The target is a protein adenylyltransferase from Alphaproteobacteria.

Target sequence: MYEAFKDPYCYPGTDVLRNRLNLTDPADLEAFETEITTARATEPLPNGRFGIAHYRAIHRHLFQDVYVWAGNFRTVRIAKGGNAFCYPEYIEPEMVKLFAQLSAGDGLRQRNREGFVDGATTFLADLNQIHPFREGNGRTQLAFMTLLADRAGHPLTLELLNPEAMLQAMIASFHGQTALLRALLHDLTAA

Starting minibinder: MSEEDEEEIRELVKEAAKVAKELVGVLGEEFASEIERELRMKEVLRAYYELVTAYKIFKFKAKMQPSEEAERLLEQLKEIIEEIEEELRRAQ

A model of the two together, with the target as the first chain:
């Protein structure tokens, strides 16, 4: 659960995100969100050019049935485990900068496995520091990286993904320690 | 997918959309319009995806607002969806 100082995304006096079904019980929202976003994840993801608009479209695709703000960057500061993410007013320029770097690197194409993994690690770590949505950042990151890896010729073997290991790698990367994330991505591209 | 396979799936989706409209009347959600929009665009696979999403939403709503009518319609819808999925498997 993300923390926010004063959160217009939540129903007043609660930590429950406003949602299309007006669910106010946190367990009910979690079950609904999981059920629906899992179904959307099994559908073909939106096509696109691997830019900001494409990244937003993936989030919208996954979350459109749950949140009215799906596909839109957050307007509040959020934190997790006491670590604050990018200030809202900087999300857009930081995303522009990050995706311009991805485009300048040809979407990480024309690289051997090691070169792809190095670039993907840096991109994902930077993206995670921004954390542009109020919720659903992790699932959107994974979906985008899957498409990016496929196009680059280094498909991810997602059955090898341990969710707890991914979480620990992303936490470490937030503190500037990307070795775990690199090792995880390296293992996912091996088989 | 053959034209014959697509038409059979389209008819099943139309049948499911009718059941979904009855569920809107019972549960008060407006999900049937997305299914009909995709059928008008002749995108049967996308209409199927919207139907599956609507079914899951109706099922959750029915758990919060139990009724015999909603349960009957949900079982009807489930059976049609399963038939659509079988036809999709055969068409691939």
């Amino acid at each position: 659960m993300y923390e926010a100082f004063k959160d217009p995304y939540c129903y007043p006096g609660t930590d429950v995100l406003r949602n299309r079904l007006n669910l106010t019980d946190p367990a009910d929202l979690e079950a609904f969100e999981t059920e629906i976003t899992t179904a959307r994840a099994t559908e073909p993801l939106p096509n696109g050019r691997f830019g900001i608009a494409h990244y937003r479209a993936i989030h919208r695709h996954l979350f459109q049935d749950v949140y009215v703000w799906a596909g839109n960057f957050r307007t509040v500061r959020i934190a997790k485990g006491g670590n604050a993410f990018c200030y809202p007013e900087y999300i857009e320029p930081e995303m522009v900068k990050l995706f311009a770097q991805l485009s300048a690197g040809d979407g990480l194409r024309q690289r051997n496995r090691e070169g792809f993994v190095d670039g993907a690690t840096t991109f994902l770590a930077d993206l995670n520091q921004i954390h542009p949505f109020r919720e659903g950042n992790g699932r959107t990151q994974l979906a985008f990286m899957t498409l990016l890896a496929d196009r680059a010729g280094h498909p991810l073997t997602l059955e090898l993904l341990n969710p707890e290991a991914m979480l620990q790698a992303m936490i470490a990367s937030f503190h500037g320690q990307t070795a775990l994330l690199r090792a995880l991505l390296h293992d996912l591209t091996a088989a | 997918m053959s034209e014959e396979d697509e038409e059979e799936i389209r008819e099943l989706v139309k049948e499911a959309a009718k059941v979904a409209k009855e569920l809107v009347g019972v549960l008060g959600e407006e999900f049937a319009s997305e299914i009909e929009r995709e059928l008008r665009m002749k995108e049967v696979l996308r209409a199927y995806y919207e139907l599956v999403t609507a079914y899951k939403i109706f099922k959750f709503k029915a758990k919060m607002q139990p009724s015999e009518e909603a349960e009957r319609l949900l079982e009807q819808l489930k059976e049609i969806i399963e038939e659509i999925e079988e036809e999709l498997r055969r068409a691939q």

All structures and binding effects described here are computed predictions, not measurements made at the bench.

## Candidate 1: Lys56Gln

Lys56, on the binder's third helix, lies against the target's Glu35 and Ala39 and forms a salt bridge with the glutamate. Swapping it for glutamine seems to hurt predicted binding, so the starting design remains the parent sequence. Gln56 only grazes target Glu35 and Ile36. It probably gives up the charge pair without offering good packing in return.

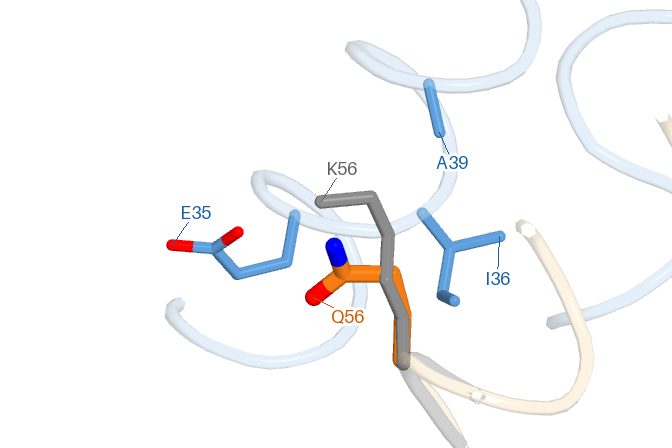
Lys56Gln, with the old side chain in gray, the new one in orange, and target Glu35, Ile36 and Ala39 in blue. Only one of the repeated predictions is pictured each time, with dashes for its possible hydrogen bonds; the discussion ignores those that don't recur across predictions.

## Candidate 2: Tyr49Trp and Phe60Asp

On the same binder helix, Tyr49 rests on the target loop residues Glu43 and Pro44, while Phe60 sits among target Leu23, Asp28, Ala31 and Phe32. All told, the Tyr49Trp and Phe60Asp variant is predicted to bind far more weakly than the parent sequence and is dropped. It cannot be placed reliably on the target. A carboxylate beside nonpolar groups and Asp28 looks costly, but the two swaps cannot be separated here.

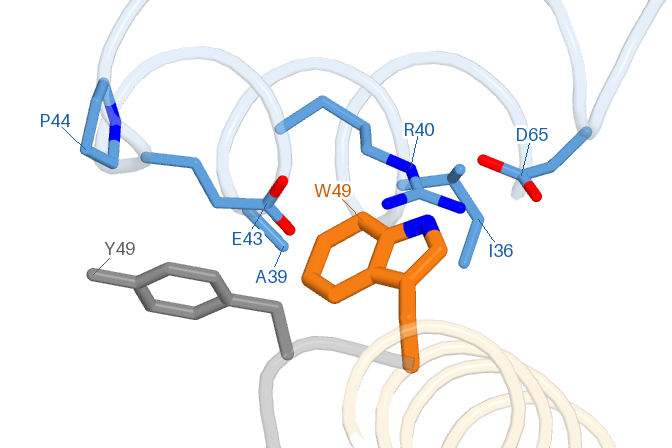
Tyr49Trp, overlaid on the parent's pose, near target Arg40, Glu43 and Pro44.

## Candidate 3: Ile57Pro

Proline replaces the binder's Ile57, which meets target Phe32 and Ile36. This candidate is computed to fall far short of the parent sequence, so isoleucine stays. No dependable binding geometry emerges. Proline lacks the backbone amide hydrogen that a helix needs, and likely distorts the third helix as well as removing a hydrophobic contact.

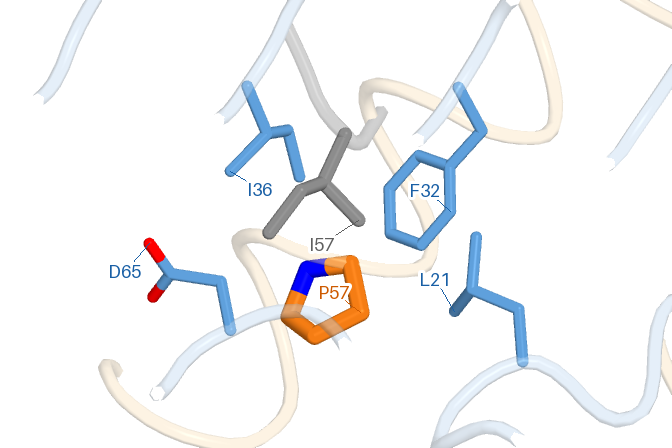
Ile57Pro with target Leu21, Phe32, Ile36 and Asp65.

## Candidate 4: Phe60Asn

Here the binder's Phe60 alone changes, putting asparagine where the ring touches target Leu23, Asp28, Ala31 and Phe32. The prediction is greatly weakened binding relative to the parent sequence, which is retained. The variant's position on the target is uncertain. A small polar amide presumably cannot cover the largely nonpolar patch under the ring.

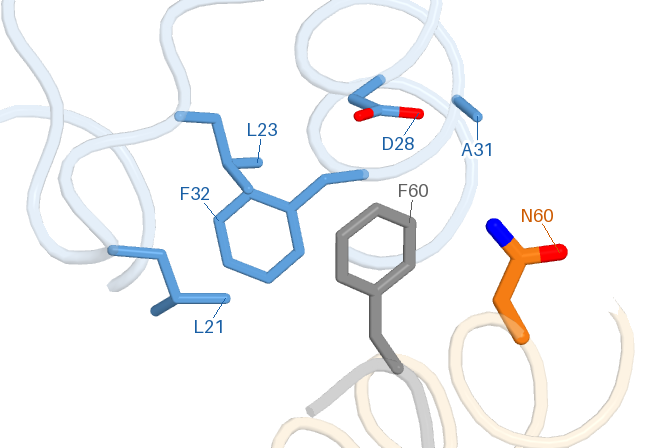
Phe60Asn, overlaid on the parent's pose, near target Leu23, Asp28, Ala31 and Phe32.

## Candidate 5: Thr53Trp

The binder's Thr53, midway along the contact face, leans on target Arg40. Tryptophan here sharply lowers predicted affinity and is not kept. The model gives no trustworthy arrangement from which to read new contacts. The likeliest explanation is that an indole is too large for the space and holds the helix away from the target.

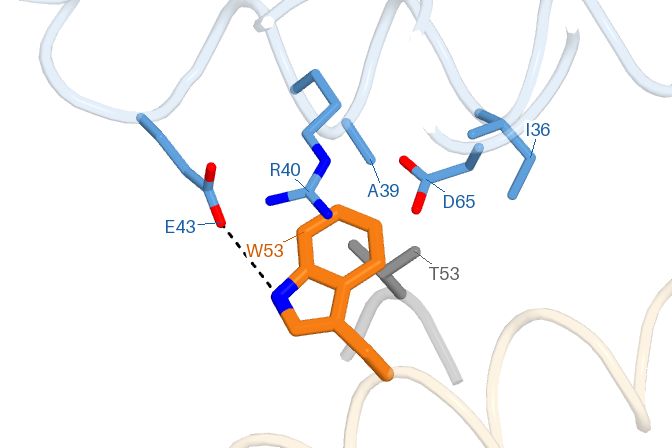
Thr53Trp with target Ile36, Arg40 and Asp65.

## Candidate 6: Thr53Tyr and Phe60Asp

Tyrosine replaces the binder's Thr53 beside target Arg40, and aspartate replaces Phe60 on the patch around target Phe32. With these swaps, interaction is expected to be strongly disfavored, and the parent sequence stands. Again there is no reliable pose. Crowding at position 53 and loss of the ring at 60 are both plausible causes, given the single swaps at those sites.

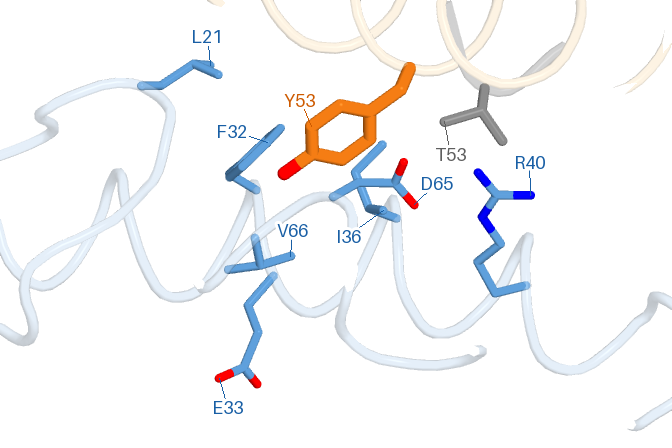
Thr53Tyr, overlaid on the parent's pose, near target Ile36, Arg40 and Asp65.

## Candidate 7: Ile57Lys and Phe60Val

The binder's Ile57 and Phe60 both touch target Phe32 from successive helical turns. Changing them to lysine and valine, respectively, seems to hurt modelled binding badly, and neither swap is carried forward. The complex is too uncertain to assign contacts. Adding a charge while shrinking its neighbor probably spoils their shared hydrophobic surface, though each swap's share is unknown.

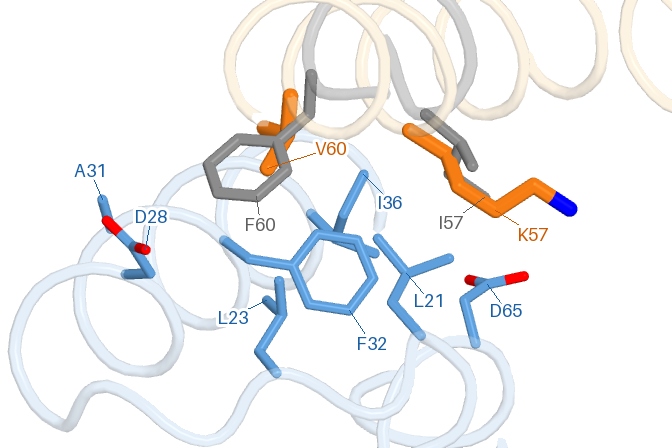
Ile57Lys and Phe60Val with target Leu23, Ala31, Phe32 and Ile36.

## Candidate 8: Glu50Lys

This swap reverses the charge of the binder's Glu50, which forms a salt bridge with target Arg40. All told, the variant is predicted to bind about as well as the parent sequence, which stays in place. Lys50 finds no lasting partner, but binder Thr53 gains a hydrogen bond to target Glu43, and binder Ile57 reaches target Asp65. Either these contacts compensate, or the bridge contributes little.

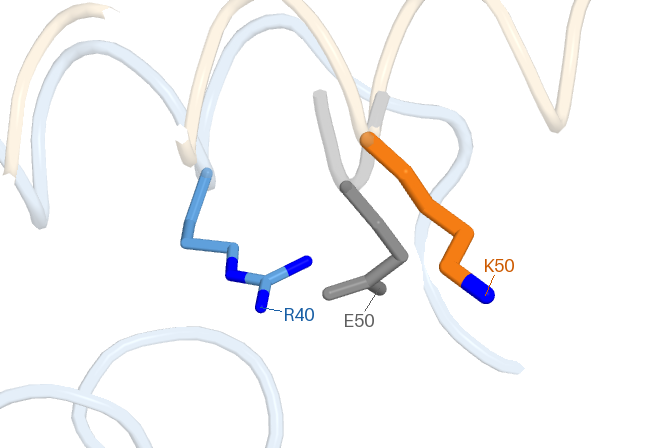
Glu50Lys with target Arg40.

## Candidate 9: Thr53Val and Glu79Lys

The binder's Thr53, against target Arg40, becomes valine, while Glu79, on the fourth helix with no stable target contact, becomes lysine. In the calculations this candidate outperforms the parent sequence, and both swaps are carried forward.

Val53 touches target Arg40 and Asp65, although binder Ile57 loses its contact with target Ile36. Valine keeps threonine's branched shape with a methyl in place of the hydroxyl, which may suit the aliphatic stretch of Arg40. Lys79 still has no partner, but could act through overall charge or helix stability, so neither swap gets sole credit.

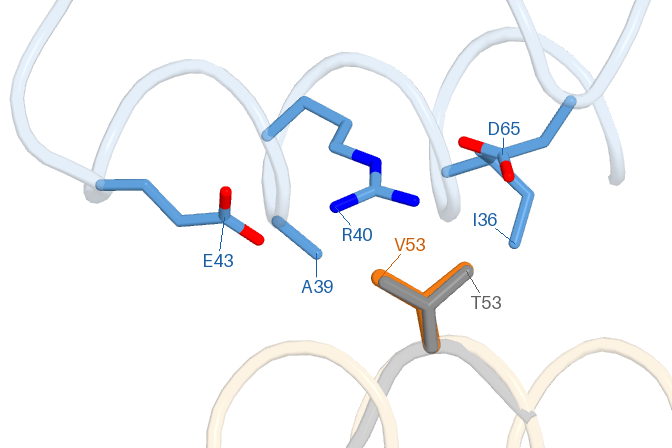
Thr53Val with target Ile36, Arg40 and Asp65.

## Candidate 10: Tyr49Ile

Isoleucine replaces the binder's Tyr49, whose ring spans target Glu43 and Pro44. Predicted binding is weakened relative to the parent sequence, so tyrosine stays. Ile49 reaches only Glu43. Elsewhere, binder Glu50 comes close to the like charge of Glu43, binder Lys56 leaves target Ala39, and binder Lys59 gains a salt bridge to target Glu35. Aromatic rings stack well on proline, so losing Pro44 may be part of the cost.

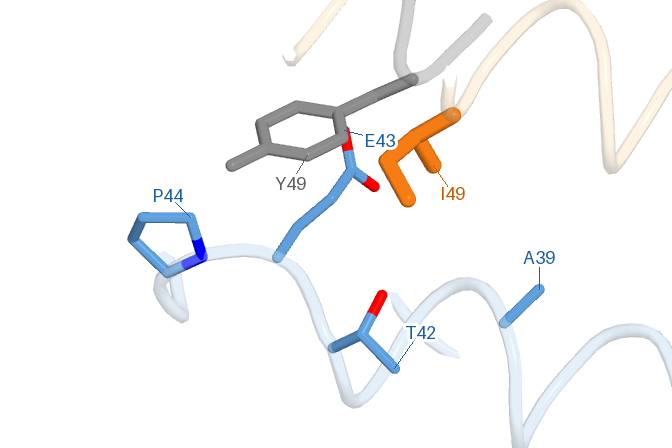
Tyr49Ile with target Ala39, Thr42, Glu43 and Pro44.

## Candidate 11: Lys56Leu

In the current parent sequence, Lys56 lies along target Glu35, Ile36 and Ala39 and pairs with the charge of Glu35. Putting leucine here raises predicted affinity, and the swap joins the parent sequence.

Leu56 nestles against Glu35 and Ile36, while binder Lys59 takes over the salt bridge. Set beside the glutamine result, this suggests that position 56 benefits from nonpolar packing and need not carry a charge when a neighbor can supply one.

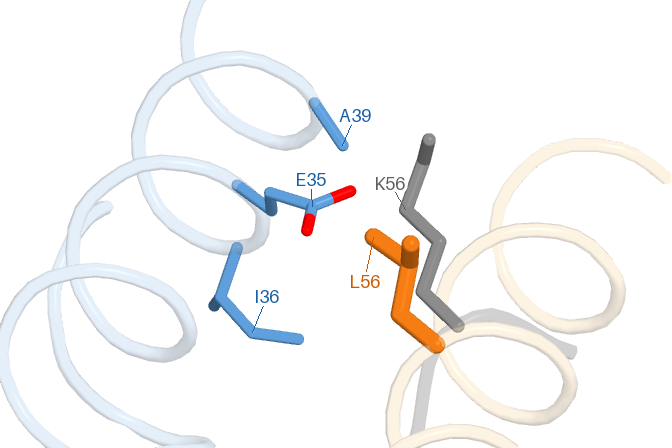
Lys56Leu with target Glu35, Ile36 and Ala39.

## Candidate 12: Glu29Gly

Glu29 sits in a binder loop and has no persistent contact with the target. The swap to glycine seems to help computed binding and is kept. Gly29 has no such contact either, so the interface does not explain the gain. Glycine may let the loop adopt a more comfortable backbone conformation.

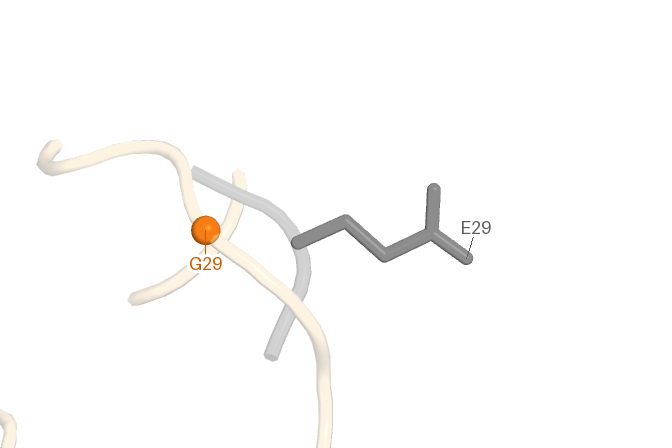
Glu29Gly, with no target residue near enough to be drawn.

## Candidate 13: Tyr49Arg

Arginine takes the place of the binder's Tyr49 against target Glu43 and Pro44. Overall, this variant is predicted to bind much more weakly than the parent sequence and is set aside. Arg49 still touches both residues, so the contacts alone do not account for the drop. A flexible, charged chain may be a poor substitute for a rigid ring, even beside a glutamate.

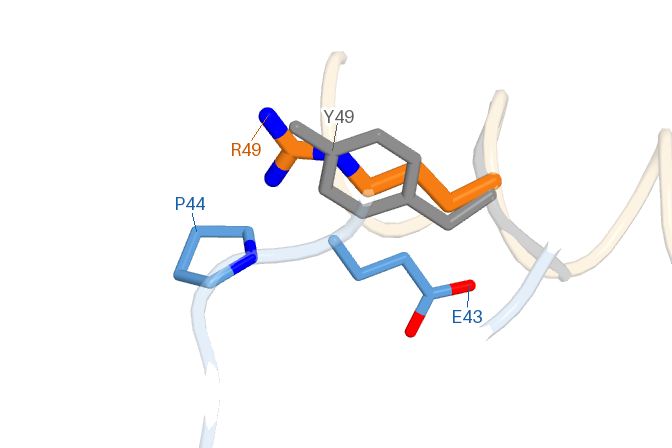
Tyr49Arg with target Glu43 and Pro44.

## Candidate 14: Tyr49Thr and Val53Thr

Two binder residues become threonine: Tyr49, on target Glu43 and Pro44, and Val53, on target Arg40 and Asp65. Interaction is expected to be disfavored, and the parent sequence is unchanged. Thr49 holds only Glu43, while Thr53 keeps Arg40 and trades Asp65 for target Ile36. Losing the ring and restoring the hydroxyl at 53 may both contribute.

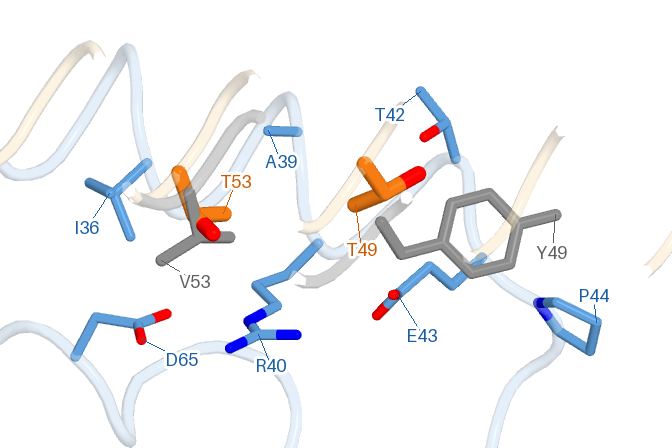
Tyr49Thr and Val53Thr with target Ile36, Arg40, Glu43, Pro44 and Asp65.

## Candidate 15: Val52Ala and Phe60Tyr

The binder's Val52, which just brushes target Ala39, becomes alanine, and Phe60, now against target Ala31, Phe32 and Glu35, becomes tyrosine. The computed verdict is weaker binding than the parent sequence, so neither swap is kept.

Ala52 makes no lasting contact, whereas Tyr60 retains the ring's partners and adds a hydrogen bond to Glu35. That bond may not repay the cost of stripping water from the hydroxyl, or trimming Val52 may loosen local packing. This pair cannot distinguish the two.

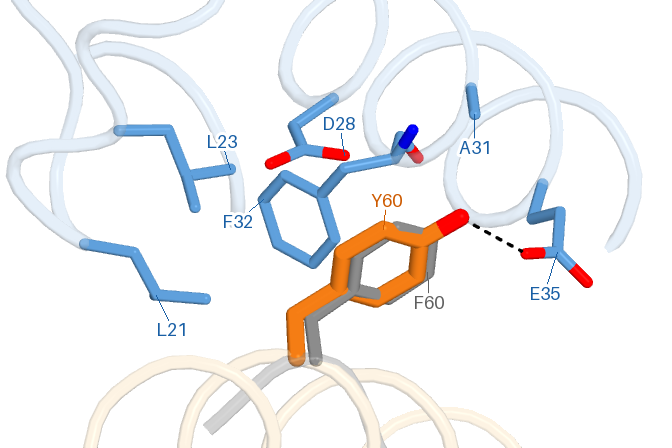
Phe60Tyr with target Ala31, Phe32 and Glu35.

## What the target wants

The best design of the series carries Glu29Gly, Thr53Val, Lys56Leu and Glu79Lys. It is predicted to bind far better than the start, with a confidently modelled interface.

Final sequence: MSEEDEEEIRELVKEAAKVAKELVGVLGGEFASEIERELRMKEVLRAYYELVVAYLIFKFKAKMQPSEEAERLLEQLKKIIEEIEEELRRAQ

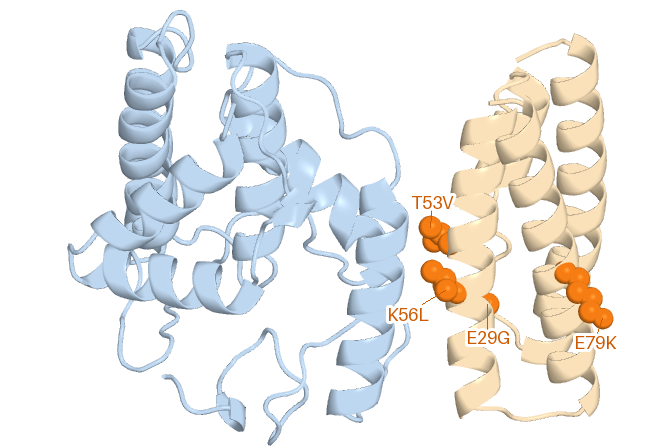
The final complex, with the target in pale blue, the binder in pale orange, and side chains that differ from the start as orange spheres.

The predictions favor a single binder helix with two aromatic anchors: Tyr49 on the target's Glu43 and Pro44, and Phe60 on its Ala31, Phe32 and Glu35. Between them they favor aliphatic side chains, with a compact Val53 against target Arg40 and Asp65, Leu56 against Glu35 and Ile36, and Ile57 against Phe32. The case for valine rests only on paired swaps.

Around this strip, binder Glu50, Lys59 and Lys63 form salt bridges with target Arg40, Glu35 and Asp28, respectively, and binder Met64 covers target Leu23. Of these, only Glu50 is varied, and its bridge appears dispensable.

The predictions argue against replacing either anchor with a nonaromatic residue, and against a bulky ring at 53, glutamine at 56 or proline at 57. They favor a close-fitting, mostly nonpolar face, with the charges kept to its edges.